Target, a DUF6972 domain-containing protein from Cyanophyceae: MSGIEKQLTLDTRHIAKHLPDTPQMQILLQREGFVHVFNDEATMLRVAQAIIENGEFTGIIRNHERYGLYFASAIGYRIDINGSQILLHYGEIKVTGDNIMSFPAPDLANNWQFTEIWVDPTSIPPYILMLLGDDKNNFCILDPTENYKIIFACSSYEEAKLWLLEDEYERVEGRVLAEQVA

Starting binder, a nanobody (VHH): QVQLVESGGGSVQAGGSLRLSCAASGSILSFNLIGWFRQAPGKEREGVAALDWEDVVLYYADSVKGRFTVSLDNAKNTVYLQMNSLKPEDTALYYCAATRVSADDPLNEGAYDYWGQGTQVTVSA

The site comprised the target's helical residues Arg13, His14, Pro23, Gln24, Ile27, Leu28, Gln30 and Arg31, together with its loop residue Lys17. Residues are numbered sequentially along each chain, not by an antibody scheme, and below they belong to the binder unless marked as the target's.

CDR2 supplied most of the starting interface. Leu51, Trp53, Val56 and Leu58 gathered around target Ile27, Asp55 met target His14 and Lys17, and Val57 and Tyr59 lay against target Arg13. The framework contributed Thr69, Leu72 and Asn74. All structures and all gains or losses in binding were computed predictions, untested by experiment. Each candidate was made from, and compared with, the best design so far, termed the reference.

The first candidate, Leu51→Met + Trp53→Gly + Leu58→Asn + Tyr59→Trp, ranked far worse than the starting design. Leu51, Trp53 and Leu58 had all packed against target Ile27, and Tyr59 against target Arg13, but the candidate could not be placed reliably on the target. Loss of nonpolar cover around target Ile27 was a plausible cause, although no substitution could be singled out.

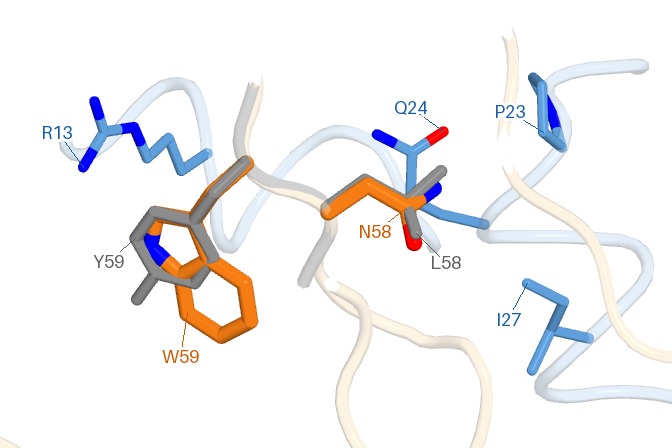
Leu58→Asn and Tyr59→Trp, overlaid on the reference pose near target Arg13, Pro23, Gln24 and Ile27, with old side chains gray, new ones orange and target residues blue. Here and below, any dashes link polar atoms that lie close in one sampled model; the text follows the consensus of the predictions, so the two can differ.

Asp55→Ser + Leu58→Glu was far inferior by the score. Asp55 had hydrogen-bonded to target His14, and Leu58 had rested on target Gln24 and Ile27. No dependable pose showed what replaced these contacts. A carboxylate is costly to remove from water, so Glu58 may have been poorly suited to a position beside the nonpolar target Ile27.

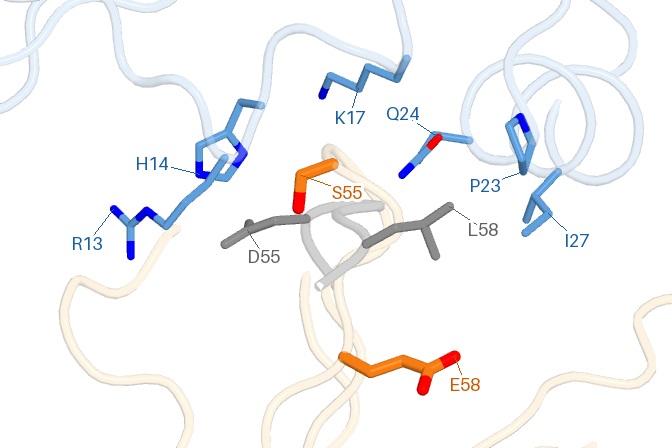
Asp55→Ser and Leu58→Glu, shown with target His14, Lys17, Gln24 and Ile27.

Leu51→Gly + Asp55→Lys + Leu58→Glu + Tyr59→Trp ranked far worse, and its binding mode was unresolved. It removed leucines that had touched target Ile27 and put a positive charge where Asp55 had faced target His14 and Lys17. Lost packing and repulsion from this basic part of the site could both have contributed.

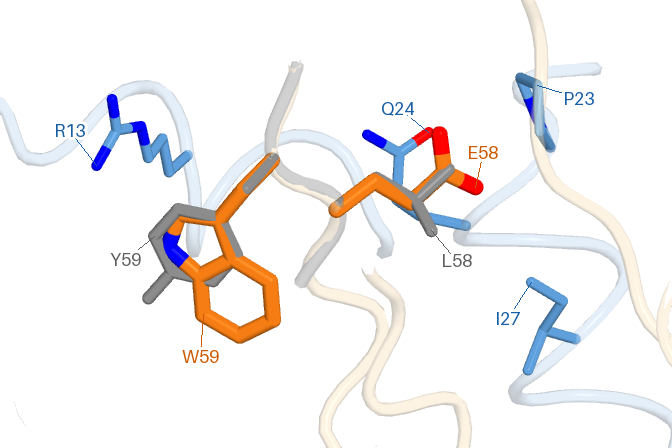
Leu58→Glu and Tyr59→Trp, superimposed on the reference pose beside target Arg13, Pro23, Gln24 and Ile27.

With Val56→Ala + Leu58→Phe, the design ranked much worse. Val56 had occupied the middle of the site, among target Lys17, Gln24, Ile27 and Leu28. Alanine would be expected to underfill that space, while a rigid ring at 58 might crowd target Gln24 and Ile27. The predicted complex was too uncertain to distinguish these effects.

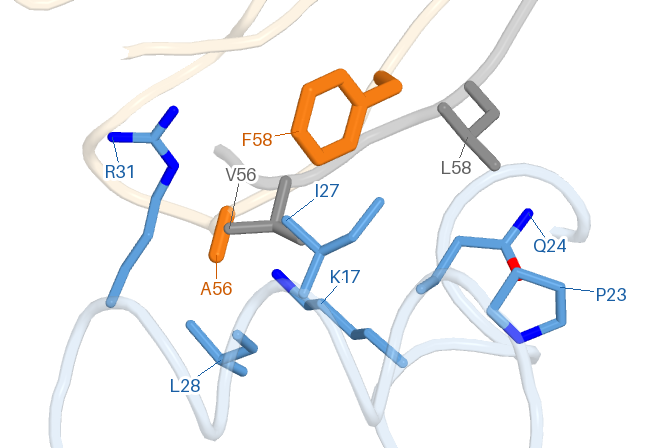
Val56→Ala and Leu58→Phe among target Lys17, Pro23, Gln24, Ile27 and Leu28.

Trp53→Phe + Asp55→Ser ranked about level with the reference and was not retained. Phe53 gave up the tryptophan's packing against target Ile27 and Arg31, Ser55 lost the hydrogen bond and packing with target His14, and Tyr59 left target Arg13. Backbone hydrogen bonds persisted from position 53 to target Arg31 and from 55 to target Lys17. Neither original side chain therefore seemed essential, which pointed to Glu58 as the likelier liability in the earlier Asp55→Ser + Leu58→Glu.

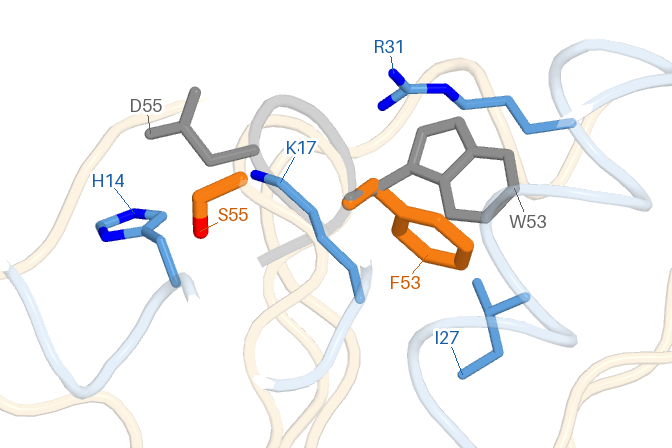
Trp53→Phe and Asp55→Ser beside target His14, Lys17, Ile27 and Arg31.

The single substitution Val57→Tyr was markedly inferior by the score. Valine had fitted against target Arg13 and His14, whereas the tyrosine variant had no credible docked arrangement. Here the loss could be assigned to one position, and it suggested that a large aromatic ring could not be accommodated in place of the compact valine.

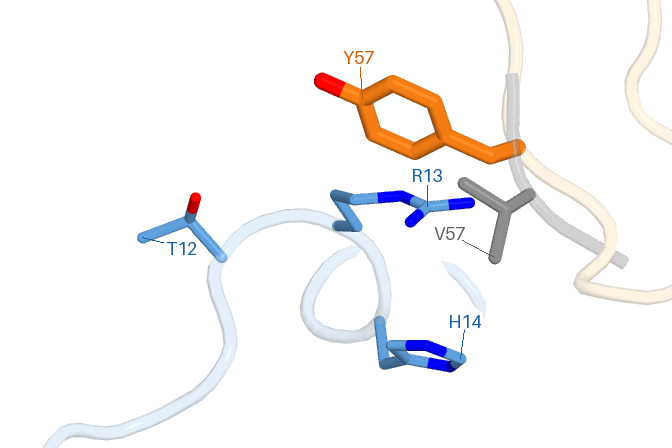
Val57→Tyr next to target Thr12, Arg13 and His14.

Asp55→Thr + Val57→Leu + Leu58→Phe + Tyr59→Glu ranked far worse. The original residues had spanned the site from target Arg13 and His14 to target Gln24 and Ile27, and the contacts of their replacements could not be established. Glu59 might in principle have paired with target Arg13, but any such benefit did not offset the combined reshaping of CDR2.

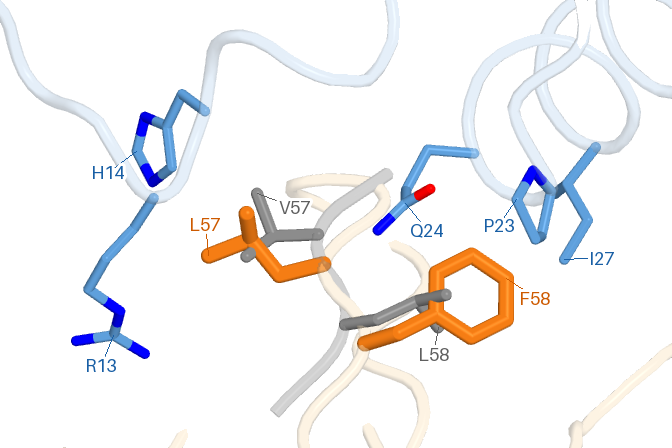
Val57→Leu and Leu58→Phe with target Arg13, His14, Pro23, Gln24 and Ile27.

Leu29→Trp, in CDR1, ranked better and became the reference. Neither leucine nor tryptophan made a persistent contact with the target, although framework Leu72 gained packing against target Gln30. The benefit may have been indirect, through a small change in how the nanobody sat, since contacts at position 29 did not explain it.

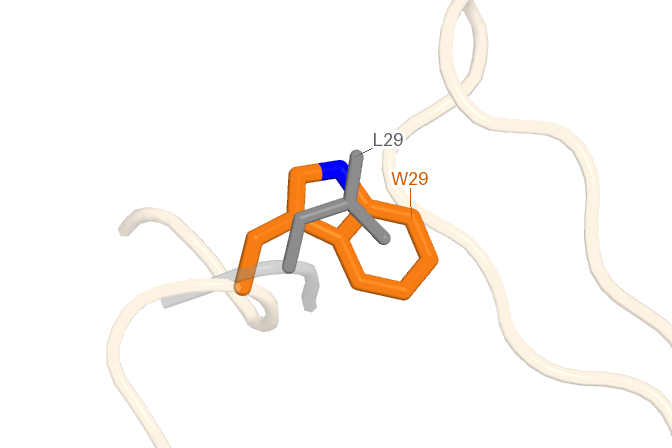
Leu29→Trp, with no target residue near enough to be drawn.

On the Trp29 background, Trp53→Phe + Asp55→Glu was superior by the score, and both substitutions were carried forward. Phe53 kept the backbone hydrogen bond to target Arg31 but no longer packed against it or target Ile27. Glu55, like the aspartate, touched target His14 and held the backbone hydrogen bond to target Lys17. Elsewhere, Trp29 now lay against target Arg31 and Asn74 against target Gln30, while Leu58 lost target Ile27. The smaller ring at 53 may have let Trp29 take over the packing role of Trp53, but its effect was not separated from that of Glu55.

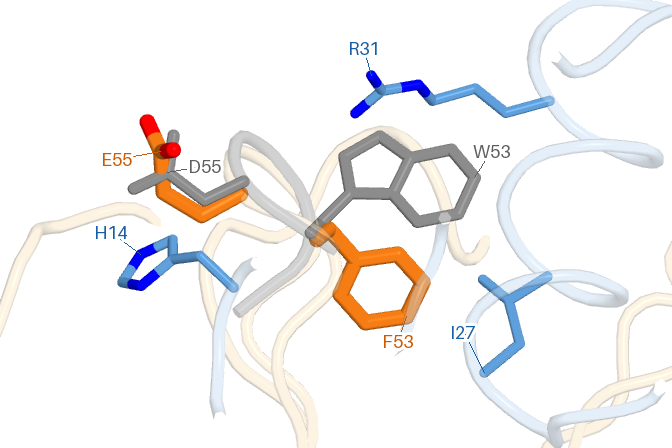
Trp53→Phe and Asp55→Glu near target His14, Ile27 and Arg31.

Leu58→Ile left the ranking essentially unchanged, and leucine was kept. In this reference Leu58 touched target Pro23 and Gln24. Isoleucine reached only the latter, and Leu72 lost its packing against target Gln30. An aliphatic side chain of the same size thus appeared adequate despite its different branching.

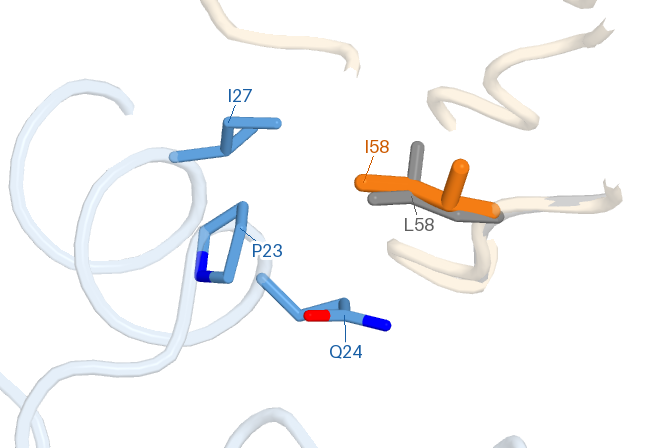
Leu58→Ile beside target Pro23, Gln24 and Ile27.

Asn108→Asp, in CDR3, was comparable to the reference by the score and was not adopted. Neither residue engaged the target steadily, so the added negative charge presumably had little opportunity to interact with the basic residues of the site.

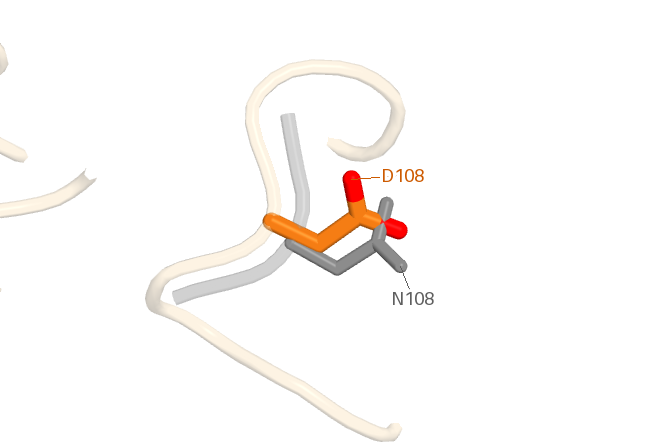
Asn108→Asp, with no target residue within drawing range.

Leu51→Val + Phe53→Leu + Val56→Leu + Tyr59→Val ranked far worse and yielded no trustworthy pose. Leu51 had contacted target Ile27, Val56 target Gln24, Ile27 and Leu28, and Tyr59 target Arg13, while Phe53 had made a backbone hydrogen bond to target Arg31. Every replacement was nonpolar, which suggested that hydrophobicity was insufficient without a matching size and shape.

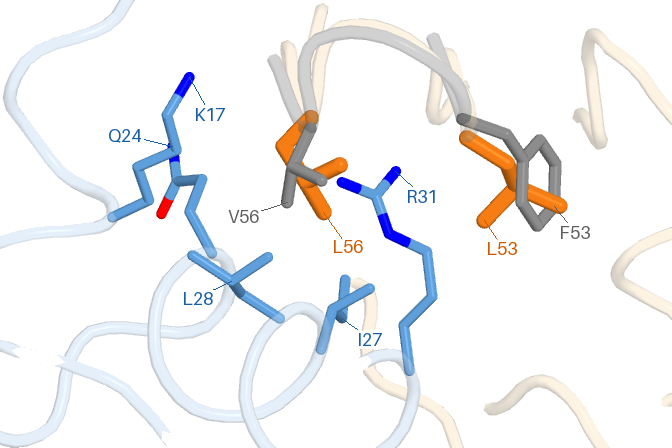
Phe53→Leu and Val56→Leu among target Lys17, Gln24, Ile27, Leu28 and Arg31.

The candidate carrying Trp29→Ser + Asn32→Tyr + Val57→Ile + Ser102→Arg was far inferior by the score. Trp29 had covered target Ile27, Gln30 and Arg31, and serine maintained none of this. Ile57 kept the valine's contact with target His14 but lost target Arg13, and Leu72 ceased to pack against target Gln30. Positions 32 and 102 had no stable target contact before or after. Removal of the broad indole surface was a likely cause, though the change at 57 may have added to it.

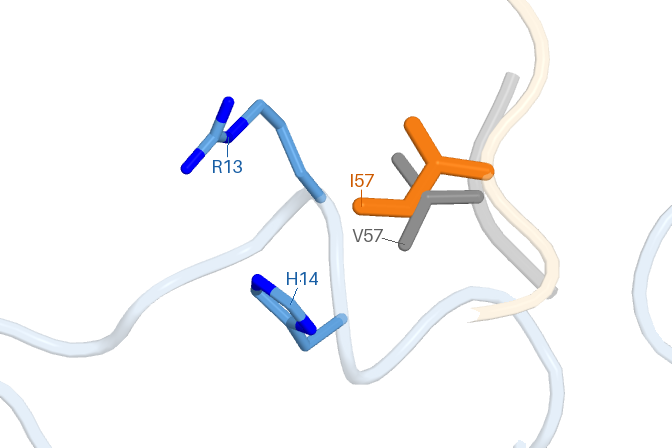
Val57→Ile next to target Arg13 and His14.

Glu55→Asp + Tyr59→Arg ranked worse. Asp55 preserved the packing against target His14 and the backbone hydrogen bond to target Lys17. Tyr59, however, had rested on target Arg13, and its replacement brought a positive charge close to that arginine. Repulsion in place of aromatic packing was the simplest reading, although a cost from shortening residue 55 was not excluded.

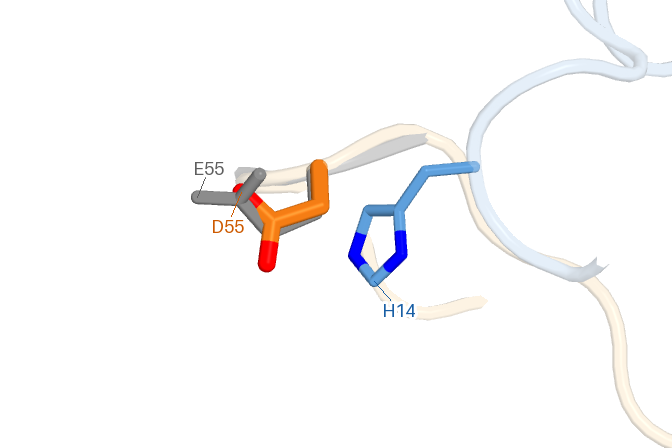
Glu55→Asp beside target His14.

Asn32→Tyr + Ile34→Val + Val56→Ile + Ala111→Ser ranked better, and all four substitutions entered the reference. Ile56 retained the valine's contacts with target Gln24, Ile27 and Leu28 and also reached target Lys17 and Arg31, while Leu72 lost its packing against target Gln30. Isoleucine keeps the β-branch of valine and adds a carbon, so it may have filled the center of the site more completely. Positions 32, 34 and 111 made no lasting target contact in either form, but indirect contributions from them remained possible.

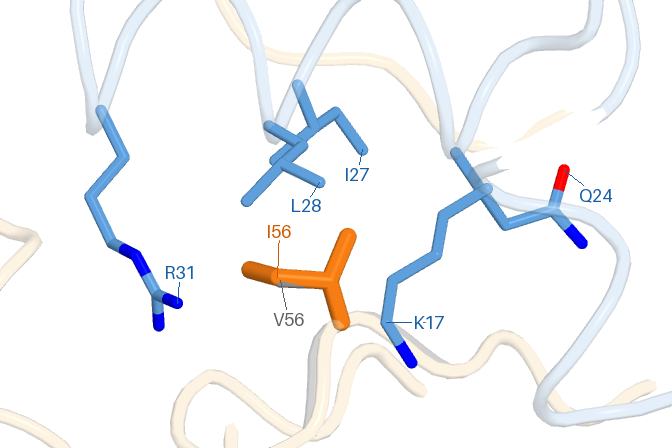
Val56→Ile among target Lys17, Gln24, Ile27, Leu28 and Arg31.

Against this reference, Leu51→Met + Glu55→Gln was greatly inferior by the score. Leu51 had packed against target Ile27 and Glu55 had met target His14 and Lys17, but the candidate's position on the target was uncertain. The flexibility of methionine or the loss of negative charge could have mattered. Because neutral Ser55 had been tolerated in an earlier background, charge alone was an incomplete explanation.

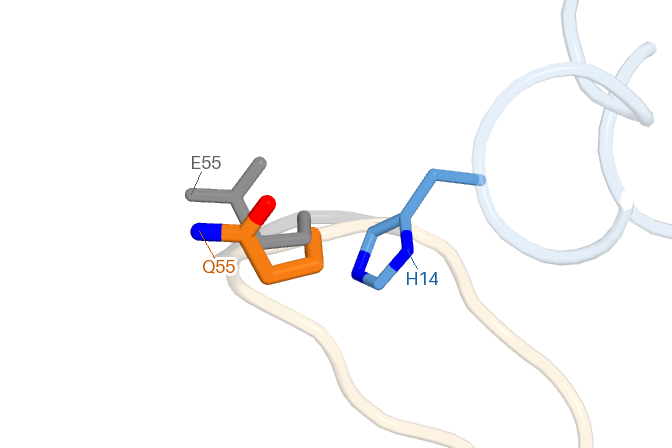
Glu55→Gln next to target His14.

Leu51→Tyr + Glu55→Asp + Val57→Leu + Tyr59→Trp ranked far worse, with no well-defined complex. It enlarged the side chains that had met target Ile27, Arg13 and His14. Since Asp55 had been compatible with the pose in earlier designs, crowding at 51, 57 or 59 seemed the more probable cause.

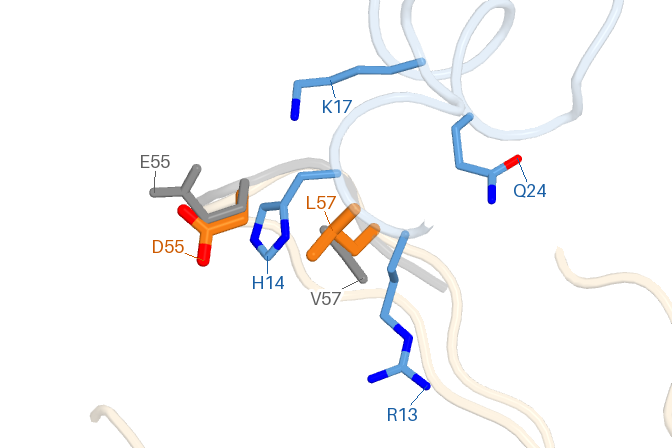
Glu55→Asp and Val57→Leu, overlaid on the reference pose near target Arg13, His14, Lys17 and Gln24.

Glu55→Asn + Leu58→Phe ranked much worse and could not be positioned with confidence. It removed the acid beside target His14 and Lys17 and introduced a ring where leucine had touched target Pro23 and Gln24. Every candidate containing Phe58 had fared similarly, consistent with limited room there, although that substitution was never tested alone.

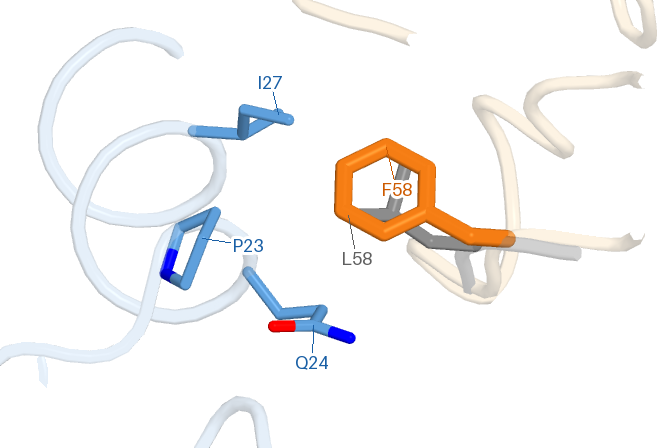
Leu58→Phe with target Pro23, Gln24 and Ile27.

The best design overall carried Leu29→Trp + Asn32→Tyr + Ile34→Val + Trp53→Phe + Asp55→Glu + Val56→Ile + Ala111→Ser. It ranked far better than the starting nanobody, and its interface was predicted with moderate confidence.

Its sequence was: QVQLVESGGGSVQAGGSLRLSCAASGSIWSFYLVGWFRQAPGKEREGVAALDFEEIVLYYADSVKGRFTVSLDNAKNTVYLQMNSLKPEDTALYYCAATRVSADDPLNEGSYDYWGQGTQVTVSA

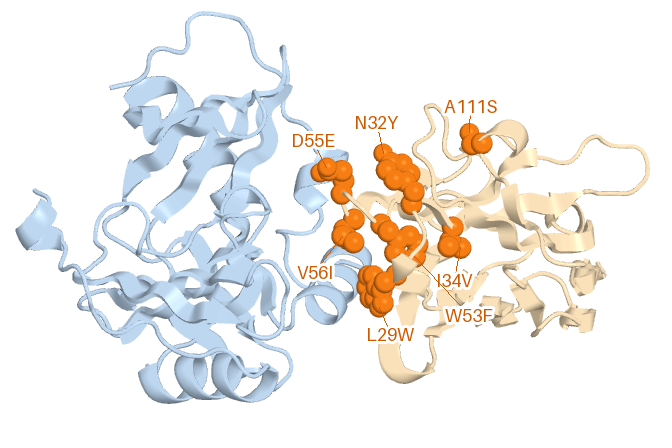
The whole final complex, with the target pale blue, the binder pale orange and side chains differing from the start shown as orange spheres.

Taken together, the predictions favored closely fitted nonpolar packing around target Ile27. This came from Leu51, framework Leu72, a β-branched residue at 56 (isoleucine in the best design) and Trp29, which also covered target Gln30 and Arg31 when paired with Phe53. They favored leucine or isoleucine at 58 beside target Gln24, compact Val57 against target Arg13 and His14, and Tyr59 against target Arg13. Position 55 held glutamate in the best design but had also accepted aspartate and serine. Backbone hydrogen bonds linked 53 and 54 to target Arg31, 55 to target Lys17, and 72 and 74 to target Gln30, while Thr69 rested on target Pro23.

The predictions disfavored tyrosine at 57, the only loss traced to a single substitution. On the weaker evidence of combined substitutions, they also disfavored a positive charge near target Arg13, removal of Trp29, replacement of Leu51 or Tyr59, alanine or leucine at 56, and polar, charged or aromatic residues at 58. Every candidate that altered four CDR2 positions at once ranked far worse, whereas predicted binding improved with a tryptophan in neighboring CDR1 and in candidates whose CDR2 changes were few and conservative.